A methionine at the start of the first helix marked the binding site on the target, a bacterial L-fuculose-1-phosphate aldolase. The site ran along that helix and took in a neighboring loop and short helix. The binder was a helical miniprotein of 70 residues. Nothing was measured in the laboratory: all structures and all effects on binding were computed.

Target sequence: MSEMALRAEIVAVAQAIDKAGFCPSKSGNVSARFEGGLLITPSGLPYAQTKPEDLIHLSQDGTILSGARKPSSEWPFHVEIYKARPDAQAIVHTHSPRATALSSARRGIPAFHYMIALCGGADVRCAEYATFGTPELALNAVKALEGRKAVLLANHGVIALGQTLAGAHTIVAEVENLAGQYLDLLASGLEPAILDEAEMARVSAKFAGYGKVG

Starting binder sequence: KMTLWDLYMRFMKRYEAAGGTKPDLEVAKAFDAKVEQYKAKSSGDTADLAELFGMSEDEFLDKFLDYLNQ

Co-folded model of the target and the binder:
Amino acid sequence: MSEMALRAEIVAVAQAIDKAGFCPSKSGNVSARFEGGLLITPSGLPYAQTKPEDLIHLSQDGTILSGARKPSSEWPFHVEIYKARPDAQAIVHTHSPRATALSSARRGIPAFHYMIALCGGADVRCAEYATFGTPELALNAVKALEGRKAVLLANHGVIALGQTLAGAHTIVAEVENLAGQYLDLLASGLEPAILDEAEMARVSAKFAGYGKVG
Amino acid sequence: KMTLWDLYMRFMKRYEAAGGTKPDLEVAKAFDAKVEQYKAKSSGDTADLAELFGMSEDEFLDKFLDYLNQ
């Protein structure tokens, strides 16, 4: 993928998650690996006004290599995740309402639905709380992402990883959908029937065979 | 000196001024595909875009604009 296409796709995903209502108050950020580092969305710029040239090229250590704007204040967890996860080519972060509500109760999402396997395992974990933009948050996210493609951040939002931007976008949207379904079950008082780890492993193997996740 | 990114940005200014309305991603993919066609014809590595295209950068951009308007 060329730089031009990659930059345009980052912007397209950022605008799509914003249009979906996942980025209240200009929250959220999108990145992808690029030439020894990453391209990331800027801080504070409305998504509707964001253009491919507004992205910032950071080194793997977070040094600005090019770009006139300030990078997202949450760039530290993007950098740390890329260091820890060679399989991740794209990262999407949102404050989508239902997933954020669960994160504010510091709860993960169990295997109440087989589609949880799209998130890389038998659940979506909730990472330990830390102040946004800090190294502690980045390390908490990396830990909770072990063996997973998505994580909730306590009192904050969601991170999804993908082998492509489209894959990360699909996963973050599905996390929001699953969070809403799980919240509805909790609110109704109905007891979810949880799929066991053996069944979730079988589902995960089927998804890997289809090449549809990430 | 001039990167493909620089050339693409020069094109996008012309495209928008000419009233172009295709989504940025569609234009970028089409641009990339055209550049790959020229790279497939090239017998060596070159950073010189005019050499790669066998024409001036401006001439390439005019041809690409015509291609997009089909």

In the starting model, the target's Met4 lay against the binder's Trp5 and Tyr8 in helix 1 and its Ala28 and Phe31 in helix 2. Trp5 also reached the target's Glu3, Arg7, Pro52 and Glu53. Each variant was made from, and compared with, the best design so far, called the template. All substitutions were in the binder.

The predicted effect of Asp24→Tyr on binding was positive. Asp24, in helix 2, had only grazed the target's Ala8 and Pro52, whereas the tyrosine rested against both and extended to Val11 and Lys51. A large aromatic ring probably suited this mostly nonpolar patch better than a short, charged side chain. The variant became the template.

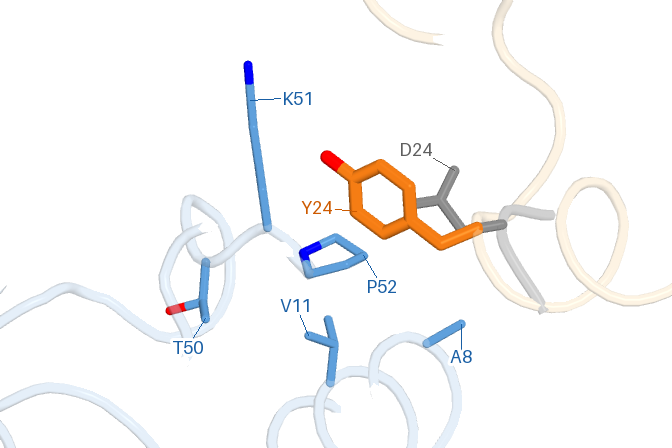
Asp24→Tyr beside the target's Ala8, Val11, Thr50, Lys51 and Pro52, with the old side chain in gray, the new one in orange and target residues in blue. In every panel, a dashed line is a polar contact in that particular model; the text counts only contacts that most of the models share.

With Met9→Lys, the modelled interaction benefited. Met9, in helix 1, had lain against the target's Glu53, and the lysine made only marginal contact with it. A positive charge near this glutamate may have been favorable, but no salt bridge appeared, so the contacts did not account for the gain. Lys9 was carried forward.

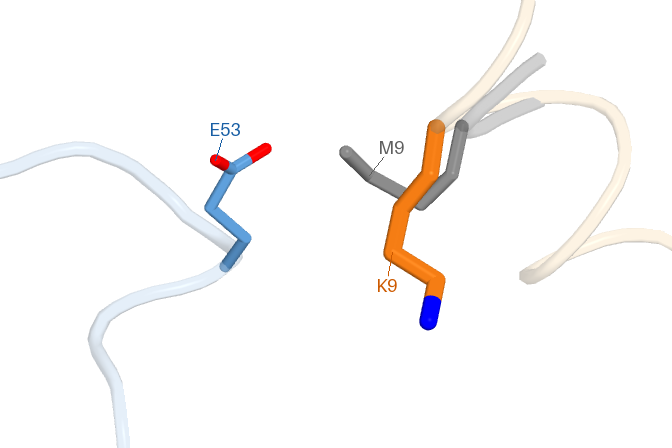
Met9→Lys beside the target's Glu53.

Leu25→Arg + Leu61→Ile looked like an improvement in the predictions. Leu25, in helix 2, had touched the target's Ala5, Ala8 and Glu9. The arginine gave up Ala5, reached Ala12 and added a salt bridge to Glu9, while the binder's Ala28 also lost contact with Ala5. Position 61, in helix 4, had no stable contact with the target before or after. This comparison could not apportion the gain, and both substitutions entered the template.

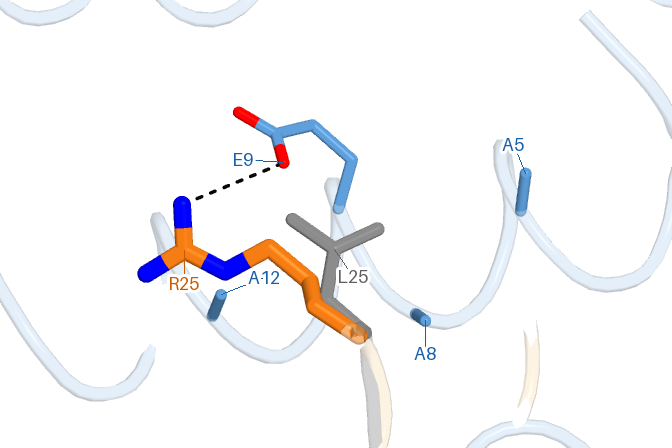
Leu25→Arg beside the target's Ala5, Ala8, Glu9 and Ala12.

Predicted binding stayed about level with the reversion Arg25→Leu. The salt bridge to the target's Glu9 and the contact with Ala12 disappeared, but Leu25 lay against Ala5 and Ala8, and the binder's Ala28 regained Ala5. Nonpolar contact apparently made up for the lost charge pair. Because Ile61 was still present, the preceding gain may have owed more to that residue than to the arginine, though no target contact explained how. The template kept Arg25.

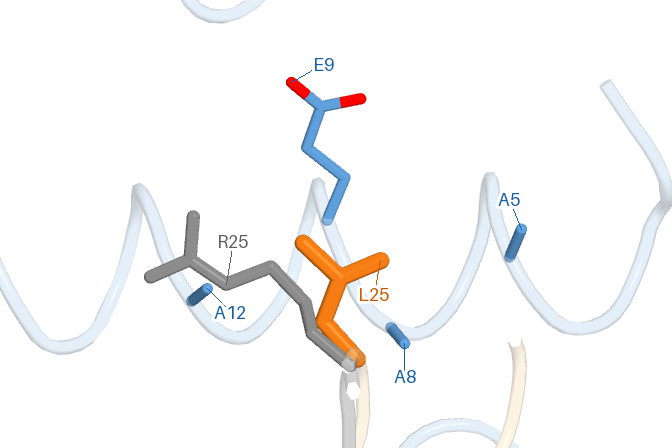
Arg25→Leu beside the target's Ala5, Ala8, Glu9 and Ala12.

The computed effect of Trp5→Tyr was strongly negative. The tyrosine kept the target's Glu3, Met4 and Arg7 and formed a hydrogen bond to Arg7, but it no longer reached Pro52 or Glu53. The larger indole of tryptophan had spanned both segments of the site, and the new hydrogen bond seemed a poor exchange for that coverage. Trp5 was retained.

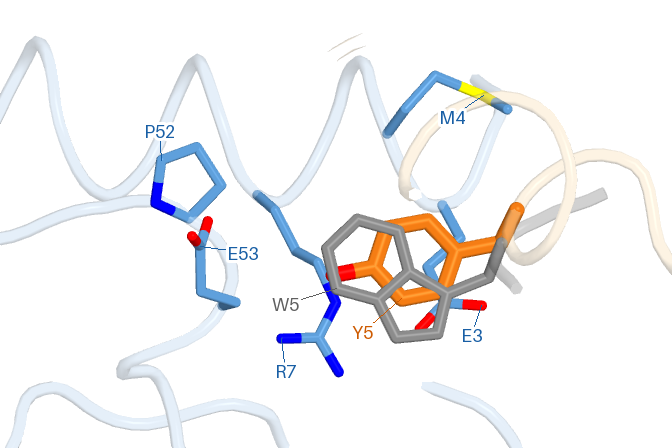
Trp5→Tyr beside the target's Glu3, Met4, Arg7, Pro52 and Glu53.

The modelled interaction between the target and the Ser42→Ala variant was essentially unaffected. Neither side chain at this loop position made lasting contact with the target, so removing the hydroxyl probably mattered little. The template was unchanged.

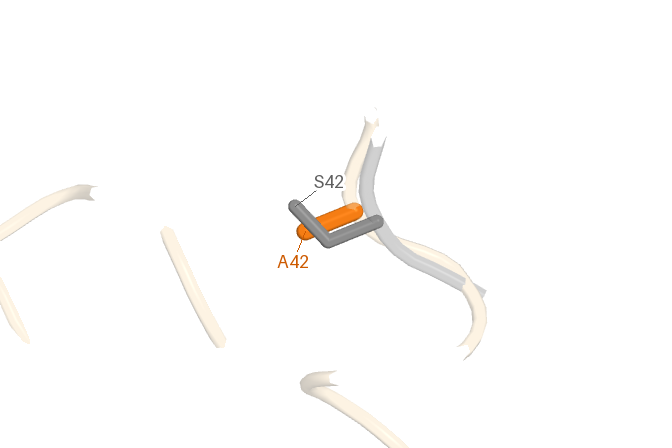
Ser42→Ala, with no target residue near enough to be drawn.

Tyr24→Phe + Phe31→His appeared to be a large step backward in predicted binding. The variant could not be placed reliably on the target, so its contacts were unknown. In the template, Tyr24 covered the patch around the target's Ala8 and Pro52, and Phe31 lay against Met4. Losing the tyrosine hydroxyl, setting a more polar ring beside the methionine, or both could have been responsible. Neither substitution was adopted.

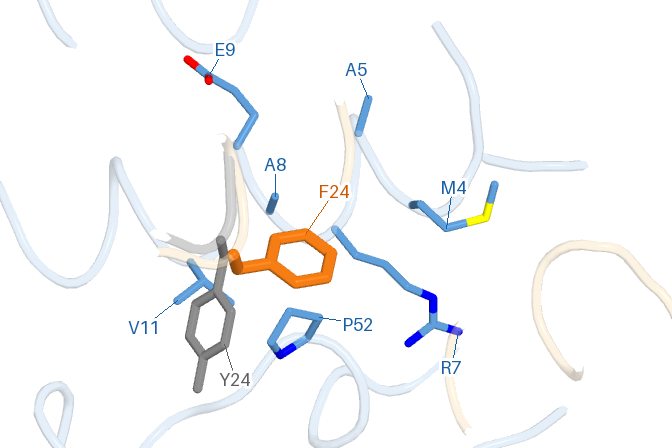
Tyr24→Phe, with the variant overlaid on the template's pose, near target residues including Ala8, Val11 and Pro52.

With Glu16→Gln + Tyr24→Phe, predicted binding fell sharply. Glu16, in helix 1, had formed a salt bridge with the target's Lys51, although it also sat near the like charge of Glu53. Glutamine removed that repulsion and still touched Lys51, but with a neutral hydrogen bond in place of the charge pair. Phe24 contacted the same target residues as the tyrosine. The lost salt bridge was thus the more visible cause, but a role for the missing hydroxyl could not be excluded. The pair was discarded.

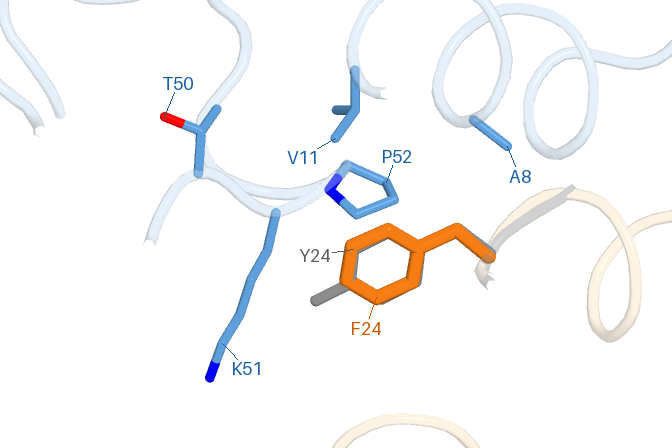
Tyr24→Phe beside the target's Ala8, Val11, Thr50, Lys51 and Pro52.

Tyr24→His had a strongly negative effect on computed binding. The histidine held on to the target's Pro52 but lost Ala8, Val11 and Lys51, and the binder's Arg25 also came away from Ala8. Like the original aspartate, this smaller, more polar residue seemed unable to cover the patch. Tyr24 remained in the template.

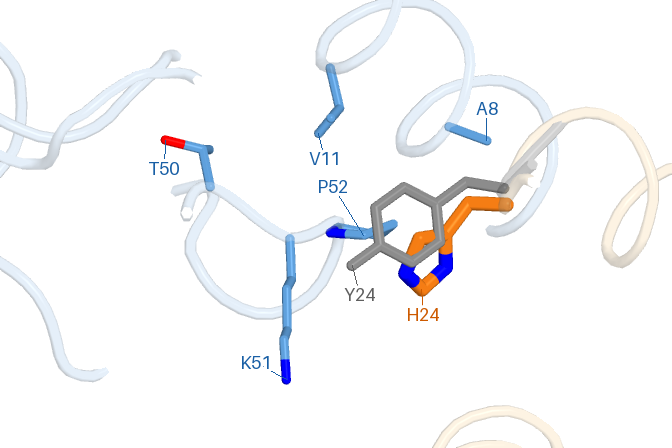
Tyr24→His beside the target's Ala8, Val11, Thr50, Lys51 and Pro52.

The predicted interaction suffered badly with Arg25→Lys + Ala28→Lys, and no trustworthy binding arrangement emerged. Lysine preserved the charge at position 25, but at position 28 it put a long, charged chain where a methyl group had met the target's Met4. Crowding there was plausible, although the two substitutions were not separated. Neither was kept.

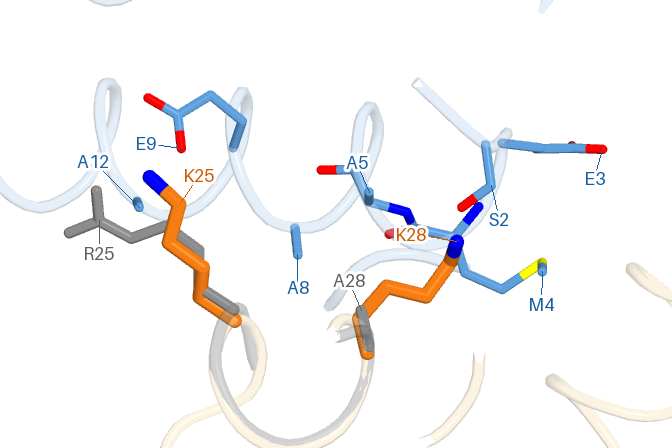
Arg25→Lys + Ala28→Lys, overlaid on the template's pose, near target residues including Met4, Ala5, Ala8, Glu9 and Ala12.

Glu16→Trp looked like a major setback in the model. The salt bridge to the target's Lys51 was lost, and the tryptophan found no stable target contact to replace it. Together with the glutamine-containing variant, this suggested that the pairing with Lys51 was worth more than relief from the nearby Glu53. Glu16 stayed.

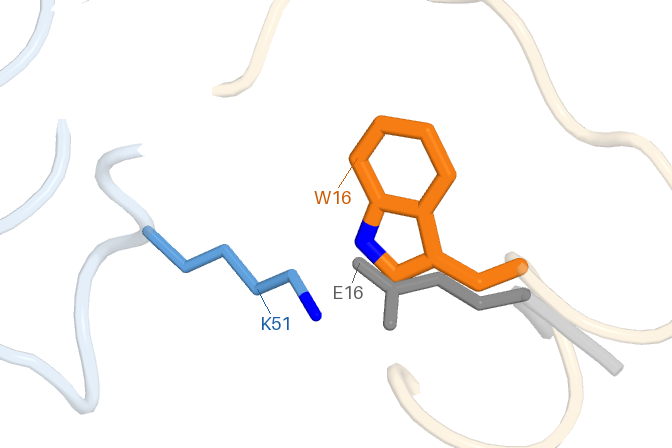
Glu16→Trp beside the target's Lys51.

Expected binding dropped steeply with Arg25→Val + Phe31→Arg. The model gave no dependable placement for this variant. Valine could not pair with the target's Glu9 and is less suited to a helix, while arginine brought a charge to the position facing Met4. The earlier leucine variant had done without the Glu9 salt bridge, so its loss alone was an unlikely explanation, but neither substitution could be singled out. The template was left as it was.

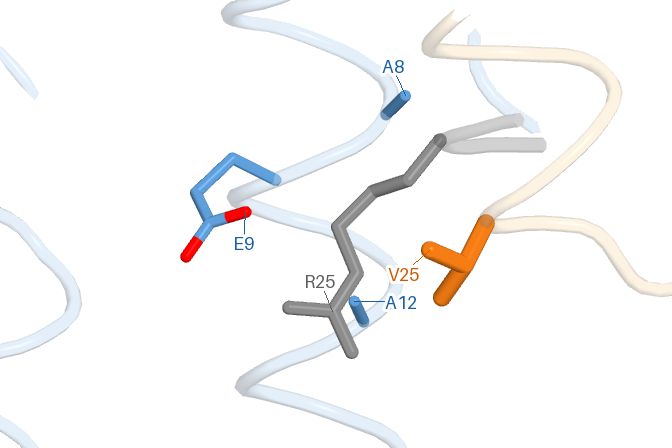
Arg25→Val, with the variant overlaid on the template's pose, near the target's Ala8, Glu9 and Ala12.

The effect of Pro23→Ser on predicted binding was positive. Neither residue, in the loop just before helix 2, made sustained contact with the target, and the only contact change was that the binder's Arg25 left the target's Ala8. The contacts therefore did not explain the gain, though a less constrained backbone might have let helix 2 settle more favorably. Ser23 joined the template.

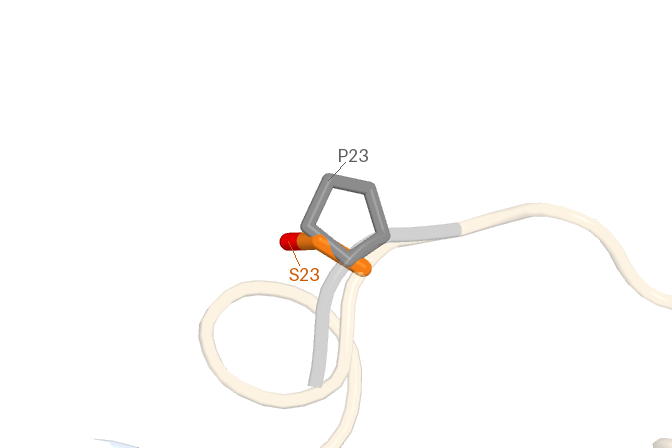
Pro23→Ser, with no target residue near enough to be drawn.

The computed interaction suffered severely with Ala28→Val. Alanine had fitted against the target's Met4, whereas the valine variant could not be positioned with any certainty. Valine is also nonpolar, so its added bulk or its branching within a helix was the likelier problem. This agreed with the result for the variant carrying Lys28, and Ala28 was retained.

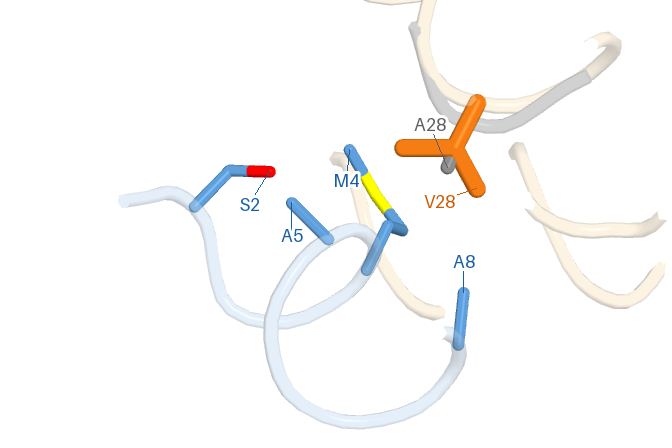
Ala28→Val, overlaid on the template's pose, near the target's Ser2, Met4, Ala5 and Ala8.

Tyr8→Met came out as a large step backward in predicted binding. The methionine still touched the target's Met4, and the binder's Ala28 even regained Ala5, so the contacts gave no clear reason for the loss. A rigid aromatic ring may have enclosed Met4, or supported the binder's own fold, better than a flexible chain. Tyr8 was kept.

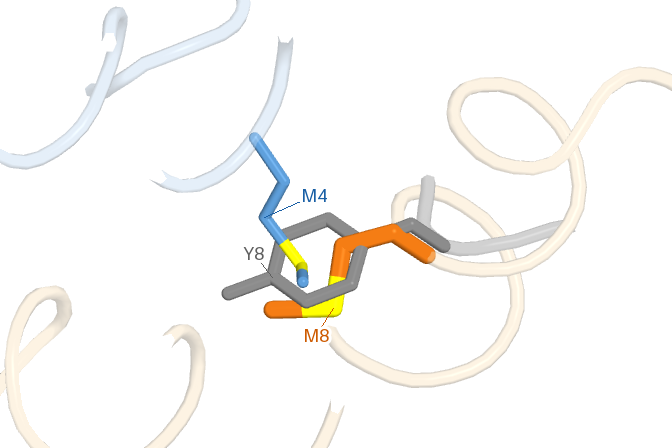
Tyr8→Met beside the target's Met4.

The best design overall combined Met9→Lys + Pro23→Ser + Asp24→Tyr + Leu25→Arg + Leu61→Ile. It was predicted to bind far better than the starting design, and its interface was modelled with confidence.

Final binder sequence: KMTLWDLYKRFMKRYEAAGGTKSYREVAKAFDAKVEQYKAKSSGDTADLAELFGMSEDEFIDKFLDYLNQ

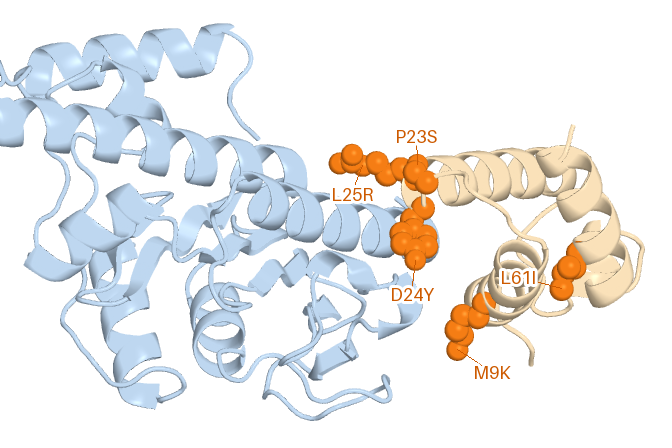
The whole final complex, with the target in pale blue, the binder in pale orange and the side chains that differ from the start as orange spheres.

For this target, the predictions favored surrounding Met4 with aromatic side chains and a small alanine. Binder Trp5 spanned the surface from Met4 to Pro52 and Glu53, Tyr8 and Phe31 flanked Met4, and Ala28 appeared to leave no room for anything larger. The case for Phe31 rested only on paired substitutions. Tyrosine at position 24 best covered the target's Ala8, Val11, Lys51 and Pro52, and glutamate at position 16 supplied the charge partner for Lys51. Position 25 accepted either arginine, paired with the target's Glu9, or leucine. The binder's Asp32 formed a hydrogen bond to the target's Ser2 but was never varied. Lys9, Ser23 and possibly Ile61 were favored for reasons the contacts did not reveal. The predictions argued against shrinking the rings at positions 5 and 24, replacing the ring at 8 with a flexible chain, enlarging residue 28, removing the negative charge at 16 and, less certainly, placing polar or charged side chains against Met4.